Side-chain swaps in a minibinder against an EthD domain-containing protein

The target was an EthD domain-containing protein from Actinomycetes, represented by this sequence: MEKLVYLLWAESDTVAEDLAGTVATKLLEIDGVRGVQVNVSDSAVAGAMLRITTFDRPVSAIASVWVDSSAQLSARLAAVFATVCSDVAGYLVTESVAIEPPRSEAGERSSGLANVAILRRPADLDRDDWLDRWLGPHTRVAIETQDTFGYVRNAIVRSVTPGASPIDGIVEELFPIAALSDPHAFYGSAGDADELTQRITRLMASVATFGADRDLDVVPTSRYVFREPFAK

The starting design was a 73-residue minibinder: MKKKYNLEAKVYRKKGGKQLIVFRLPIEAENPEEALEIFMEMLELYGFVVDERIRIMDENDELLEEIDIKEEE

A model of the two together, with the target as the first chain:
Amino acid sequence: MEKLVYLLWAESDTVAEDLAGTVATKLLEIDGVRGVQVNVSDSAVAGAMLRITTFDRPVSAIASVWVDSSAQLSARLAAVFATVCSDVAGYLVTESVAIEPPRSEAGERSSGLANVAILRRPADLDRDDWLDRWLGPHTRVAIETQDTFGYVRNAIVRSVTPGASPIDGIVEELFPIAALSDPHAFYGSAGDADELTQRITRLMASVATFGADRDLDVVPTSRYVFREPFAK
Amino acid sequence: MKKKYNLEAKVYRKKGGKQLIVFRLPIEAENPEEALEIFMEMLELYGFVVDERIRIMDENDELLEEIDIKEEE
Repeated sequence: MEKLVYLLWAESDTVAEDLAGTVATKLLEIDGVRGVQVNVSDSAVAGAMLRITTFDRPVSAIASVWVDSSAQLSARLAAVFATVCSDVAGYLVTESVAIEPPRSEAGERSSGLANVAILRRPADLDRDDWLDRWLGPHTRVAIETQDTFGYVRNAIVRSVTPGASPIDGIVEELFPIAALSDPHAFYGSAGDADELTQRITRLMASVATFGADRDLDVVPTSRYVFREPFAK
Repeated sequence: MKKKYNLEAKVYRKKGGKQLIVFRLPIEAENPEEALEIFMEMLELYGFVVDERIRIMDENDELLEEIDIKEEE
């Protein structure tokens, strides 16, 4: 089983509903699709504290599709997304789960805020060293400085759509909904201003070690799981 | 007596090249000037520099003030 992640751009006001409804239904009808998750930047997260756009336009949604064969299905999946999206960039990834997301009811909005970060490796940092910093010591720092209850890292293997921009990682972190606009809820600092400052400082120092203090996208999203890939 | 404000700015990082970053924070403060001070402290902590202006809004997102800030080197 392989994981594909698609970055999606859309011009329509209805794209969030289309992705969570009709598109998800079409994906689930394709033989060899084992799981479908859609993260949409919709009105439920419009008040988010932080949005970062390095692409020419903000990413509208991120779709995760687990498949039997990326070689057989990647183009067909991209064509499904293209029915409602103006631009589609697909990637084959390796997934590393640091905190297992809670299961949610199929097709219902998962609780909280799902922040998606898109990472680009600095040119002066080789890939193995970059992966080691990001997936190694940064894991502990991220967990200890934030009130996250789900934490999934996707390292890019290759693009699977023509012309996809080079990126190196896609990260999903789940937060209580209050974290949308309350830094104390985001960082778990419980109203203590000194603790908030200490946690932000420590996190920012850690992201700098692998270049995530620049050249990133941060997309606040609502998370929908339409089929879990590992049904045990 | 503290009131709730919503402050928002387009910002960038000095050393990271120019990205389009929207930073928004609800702040409880006695007045808009105090809210601005708190917002500027958070910007400094993140290493953000304001691109053009800071928008100060009430809790219903109705605009109270815009503070024009020239880019600094």

The site comprised a short target strand, L50 to T53, its flanking loops, a helical surface including P183, Y187 and I200, and a loop from D213 to L216. In the starting model, the binder's second strand ran alongside the target strand, with binder L20, V22 and R24 making backbone hydrogen bonds to target T53, R51 and M49, respectively. The binder's helix lay against the helical surface. All structures and binding effects described here were computed, and none was measured in an experiment. Each mutant was built on the current lead, initially the starting design, and compared with it.

Introduced into the starting design, R24Q+L45I was a large setback for predicted binding. Binder R24 had touched target G47 while pairing with M49, and L45, in the binder's helix, had rested against target T197 and I200. The mutant could not be placed reliably on the target. Shortening the arginine or moving the leucine's branch toward the backbone might have spoiled the fit, but the two effects could not be separated.

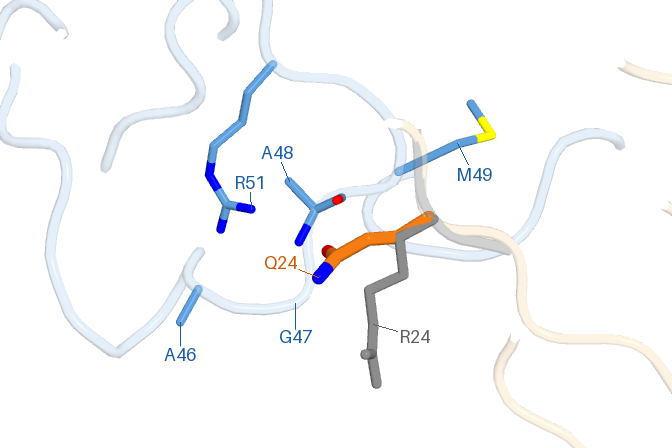
R24Q is overlaid on the earlier pose near target G47, M49 and R51, with the old side chain gray, the new one orange and target residues blue. Only one of the repeated predictions is pictured each time, with dashes for its possible hydrogen bonds; the description keeps to bonds found in a majority of the models.

The R24Q+L36K mutant's modelled binding fell far short of the current lead's. Binder L36, in the helix, had made no consistent contact with the target, and again no dependable pose emerged. The recurrence of R24Q cast suspicion on that swap, although a charged lysine could also have disturbed the binder's own packing.

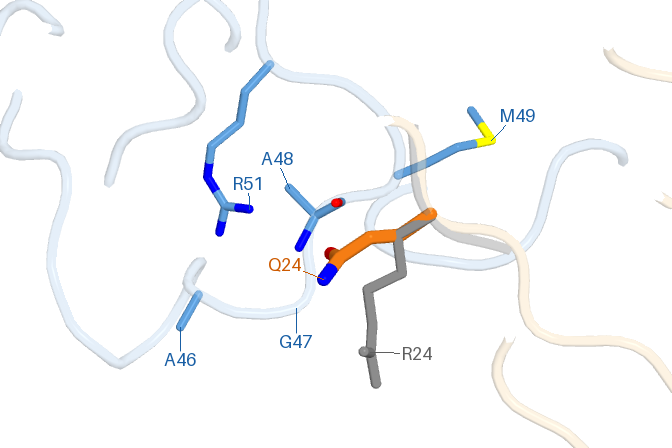
R24Q is overlaid on the earlier pose beside target A46 to M49 and R51.

For G16Q+I21L, predicted affinity fell sharply. Binder G16, in a loop, had only grazed target R214 and D215, whereas I21 had sat against target I52 within the strand pairing. The new binding geometry was uncertain. Glycine permits turns that glutamine adopts less easily, and isoleucine favors strands more than leucine does, so either swap could have been responsible.

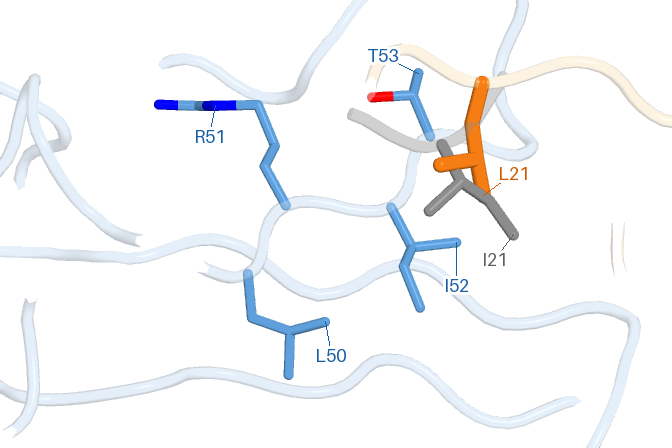
I21L is shown with target L50, R51, I52 and T53.

On its own, F23V was a major setback for computed binding. The ring of binder F23 had lain against target M49, a favorable kind of contact between an aromatic face and a sulfur-bearing side chain. With valine, no convincing complex was found. Valine suits strands well, so the loss of reach and nonpolar surface seemed the likelier cause.

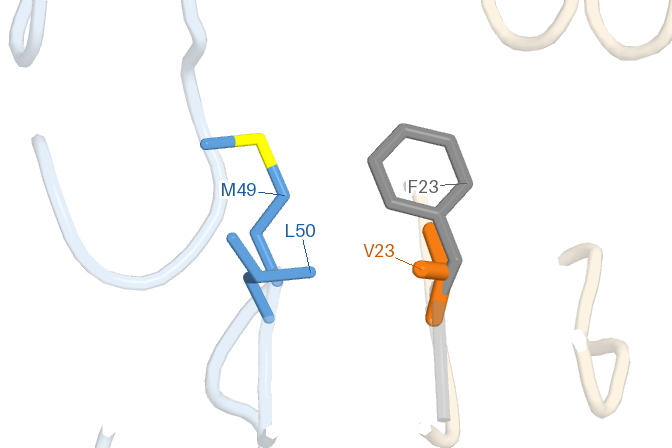
F23V is superimposed on the earlier pose with target M49 and L50.

The F23M mutant also greatly underperformed the current lead in predicted binding. Methionine offered more length than valine, yet the binder's position remained unresolved and the contact with target M49 could not be confirmed. Together, these mutants suggested that hydrophobicity was insufficient here and that the ring's size or rigidity mattered.

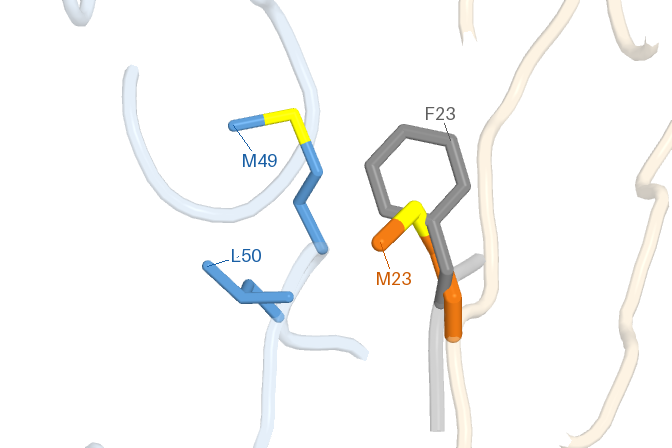
F23M is superimposed on the earlier pose with target M49 and L50.

With V22T+L25V, expected affinity dropped steeply. Binder V22 had paired with target R51 through the backbone, and L25 had touched both M49 and P183 of the target. No trustworthy pose remained. Threonine added polarity to the strand, while valine may have been too short to bridge the target's loop and helix; neither swap was examined alone.

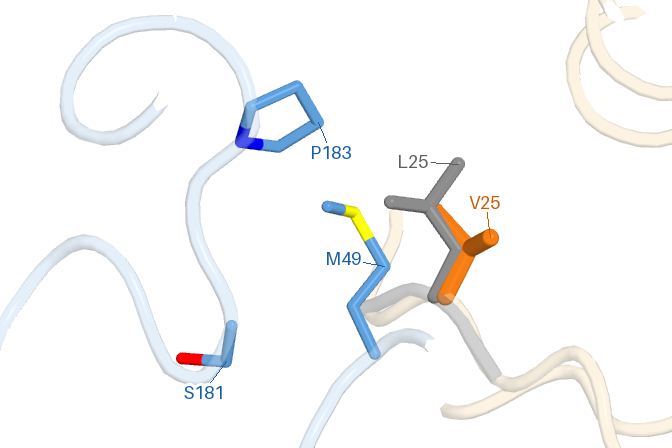
L25V is laid onto the earlier pose near target M49, S181 and P183.

R24H was a severe setback for modelled binding, leaving no reliable placement. Histidine could in principle have kept the backbone bond to target M49, so the result pointed to the arginine side chain, perhaps its charge or its reach toward target G47.

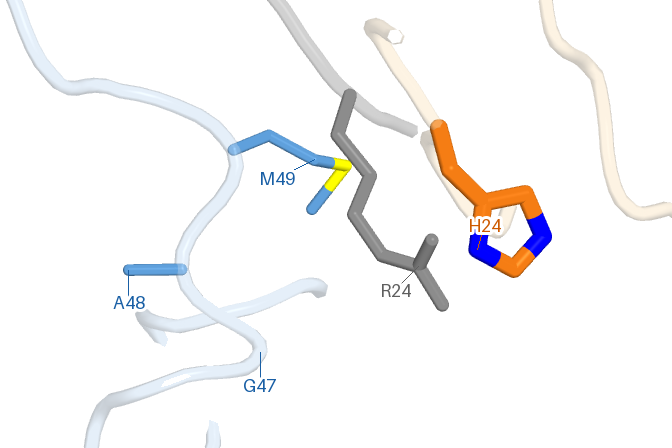
R24H is shown with target G47, A48 and M49.

Predicted binding of F23Y+Y46F lagged far behind that of the current lead. One swap added a hydroxyl to the ring beside target M49. The other removed the hydroxyl from binder Y46, which had hydrogen-bonded to target Y187 and nestled against Y187 and I200. Either burying a polar group or losing that bond was a plausible cost, but the pose was too uncertain to distinguish them.

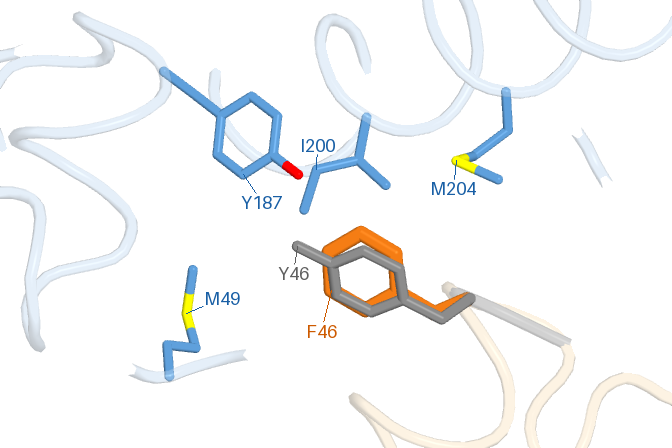
Y46F is laid onto the earlier pose among target M49, Y187, I200 and M204.

For Y12F+M40E, predicted affinity rose. Neither position 12, in the binder's first strand, nor position 40, in its helix, touched the target consistently before or after, so contacts did not explain the gain. An effect on the binder's own fold or surface charge was possible. Both swaps were carried forward in the current lead.

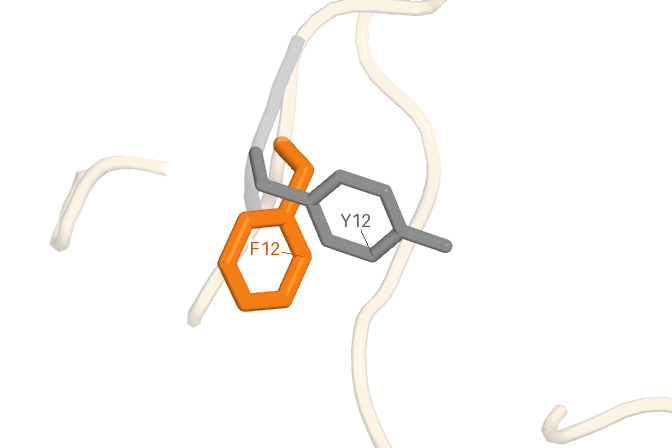
Y12F is shown, with no target residue near enough to draw.

Introduced into this lead, R24M was a large setback for computed binding. Methionine preserved the backbone bond to target M49 but lost the contact with G47. As with histidine and the glutamine-containing mutants, the result was consistent with arginine supplying something beyond strand pairing, possibly through its long, charged side chain.

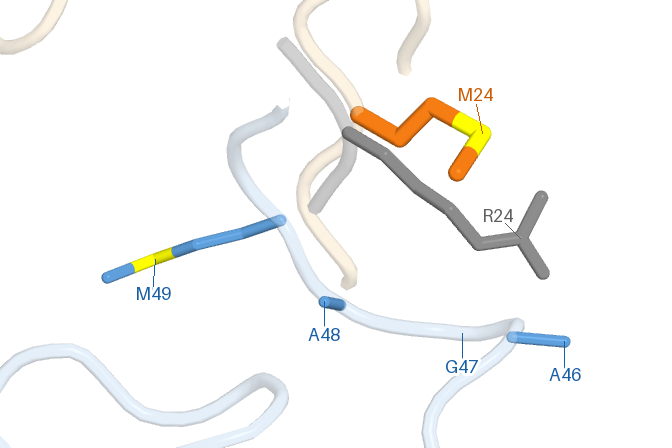
R24M is shown with target A46, G47, A48 and M49.

The I21W mutant's predicted binding underperformed the current lead's by a wide margin. The contact between binder I21 and target I52 gave way to an ill-defined complex. Tryptophan may have been too bulky, and, like the leucine tried earlier, it lacked isoleucine's branch next to the backbone.

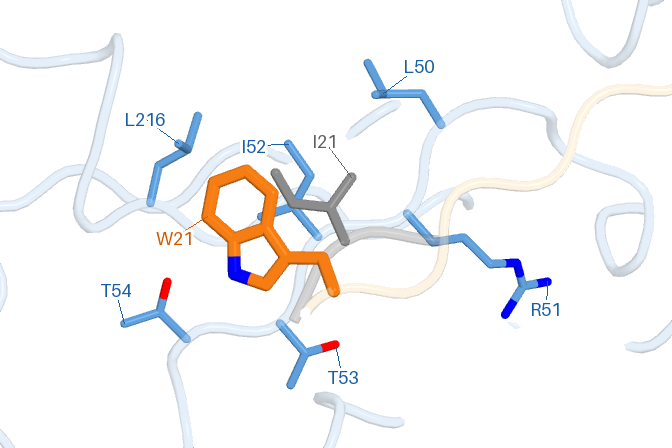
I21W is shown with target L50 to T54 and L216.

For L45K, modelled affinity fell heavily, and no credible pose was obtained. Binder L45 had covered target T197 and I200. Lysine probably brought a charge onto a largely nonpolar patch that could not compensate for the loss of surrounding water.

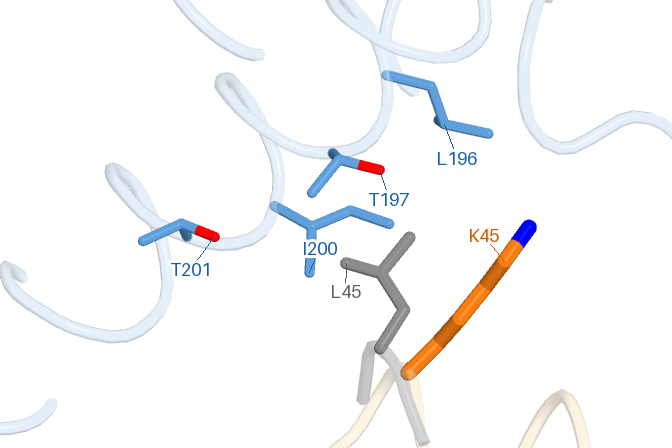
L45K is shown with target L196, T197, I200 and T201.

V11I was a large improvement for predicted binding and joined the current lead. Neither valine nor isoleucine at this position in the binder's first strand made a lasting target contact, and binder R13 lost its packing against target D213 while keeping its hydrogen bond. These contacts did not account for the gain. The extra methylene may instead have improved packing within the binder.

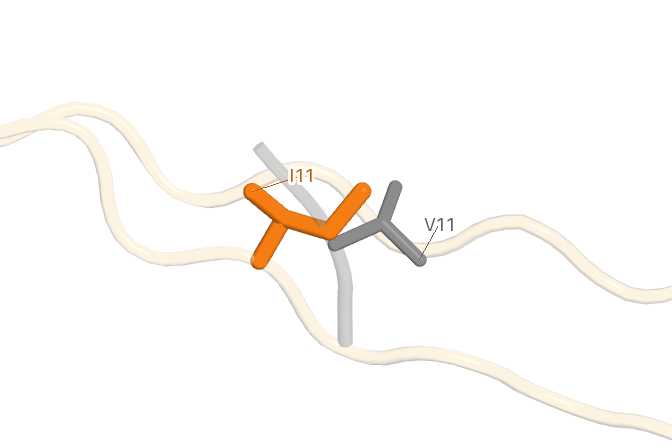
V11I is shown, with no target residue within drawing distance.

The L20Y mutant's computed binding was far poorer than the current lead's. Tyrosine kept the backbone bond to target T53 and added packing against that residue, but neighboring binder Q19 lost its hydrogen bonds to target T54 and the L216 backbone. The added contact apparently could not repay the loss of those polar interactions.

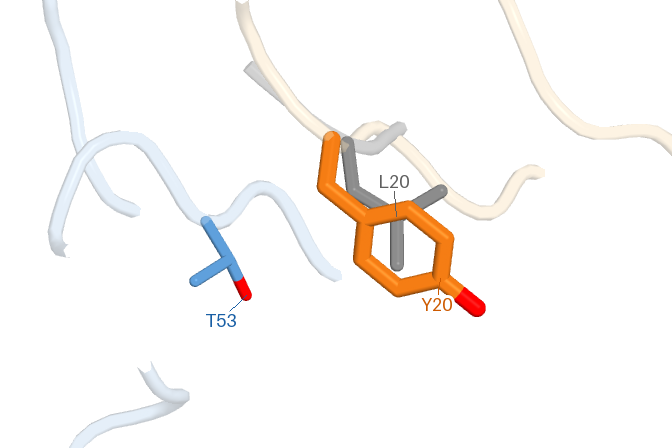
L20Y is shown beside target T53.

For V50G, expected affinity increased, and the swap was kept. This binder loop position had no persistent target contact with either residue, but nearby binder F48, already against target L50, now reached I52 as well. Glycine's backbone freedom may have let the loop settle the ring more fully onto the target strand.

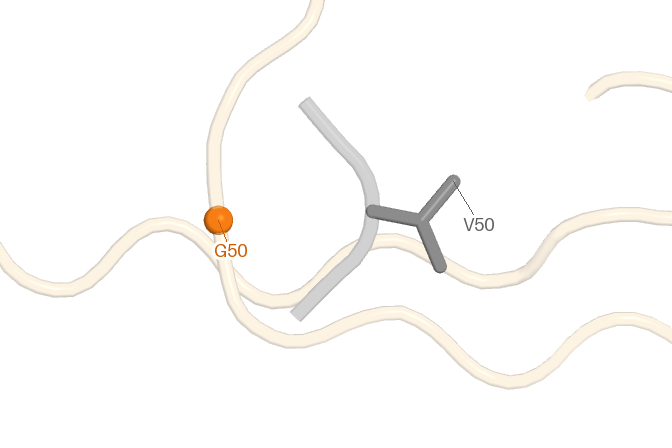
V50G is shown with the old binder laid onto the new pose and no target residue close enough to draw.

L20D+F48Y was a roughly neutral change for predicted binding and was not retained. Aspartate maintained the backbone bond to target T53, while binder Y48 touched target I52 but no longer L50. Elsewhere, binder M42 gained contact with target L196, binder F23 left target M49, and binder Y46 stopped packing against target Y187. Gains and losses may have balanced, although the contribution of each swap was unknown.

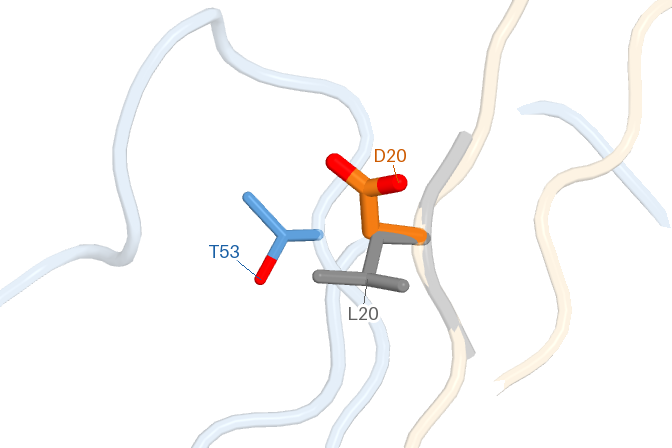
L20D is shown beside target T53.

The best design overall carried V11I+Y12F+M40E+V50G, had a confidently modelled interface, and was predicted to bind far better than the start: MKKKYNLEAKIFRKKGGKQLIVFRLPIEAENPEEALEIFEEMLELYGFVGDERIRIMDENDELLEEIDIKEEE

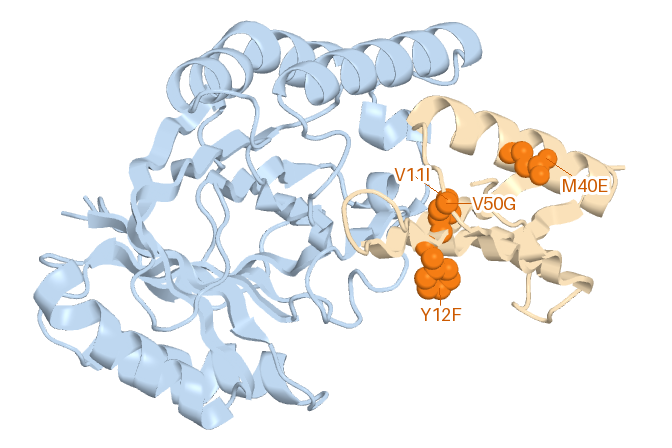
The final complex is shown with the target pale blue, the binder pale orange and the side chains that differ from the start as orange spheres.

Taken together, the predictions favored a binder strand whose positions 20, 22 and 24 paired with the backbone of target T53, R51 and M49. Along it they favored a branched isoleucine at 21 against target I52, phenylalanine at 23 beside M49, leucine at 25 spanning M49 and P183, and arginine at 24, even though its contact with target G47 was absent from the final model. Binder Q19 supplied hydrogen bonds to target T54 and L216, and binder R13 to target D213. The helical surface was met by binder M42 on target P183, nonpolar L45 on target T197 and I200, and Y46, which bonded to target Y187 and also touched I200 and M204. Binder F48 provided an aromatic cover for target L50 and I52.

The predictions disfavored nonaromatic replacements at binder position 23, large rings at 20 or 21, lysine at 45 and the loss of arginine at 24. Evidence for keeping V22, L25 and Y46 came only from paired swaps and was less certain. Every gain came from positions without steady target contacts, so the models favored preserving the contact residues while adjusting the scaffold that presented them.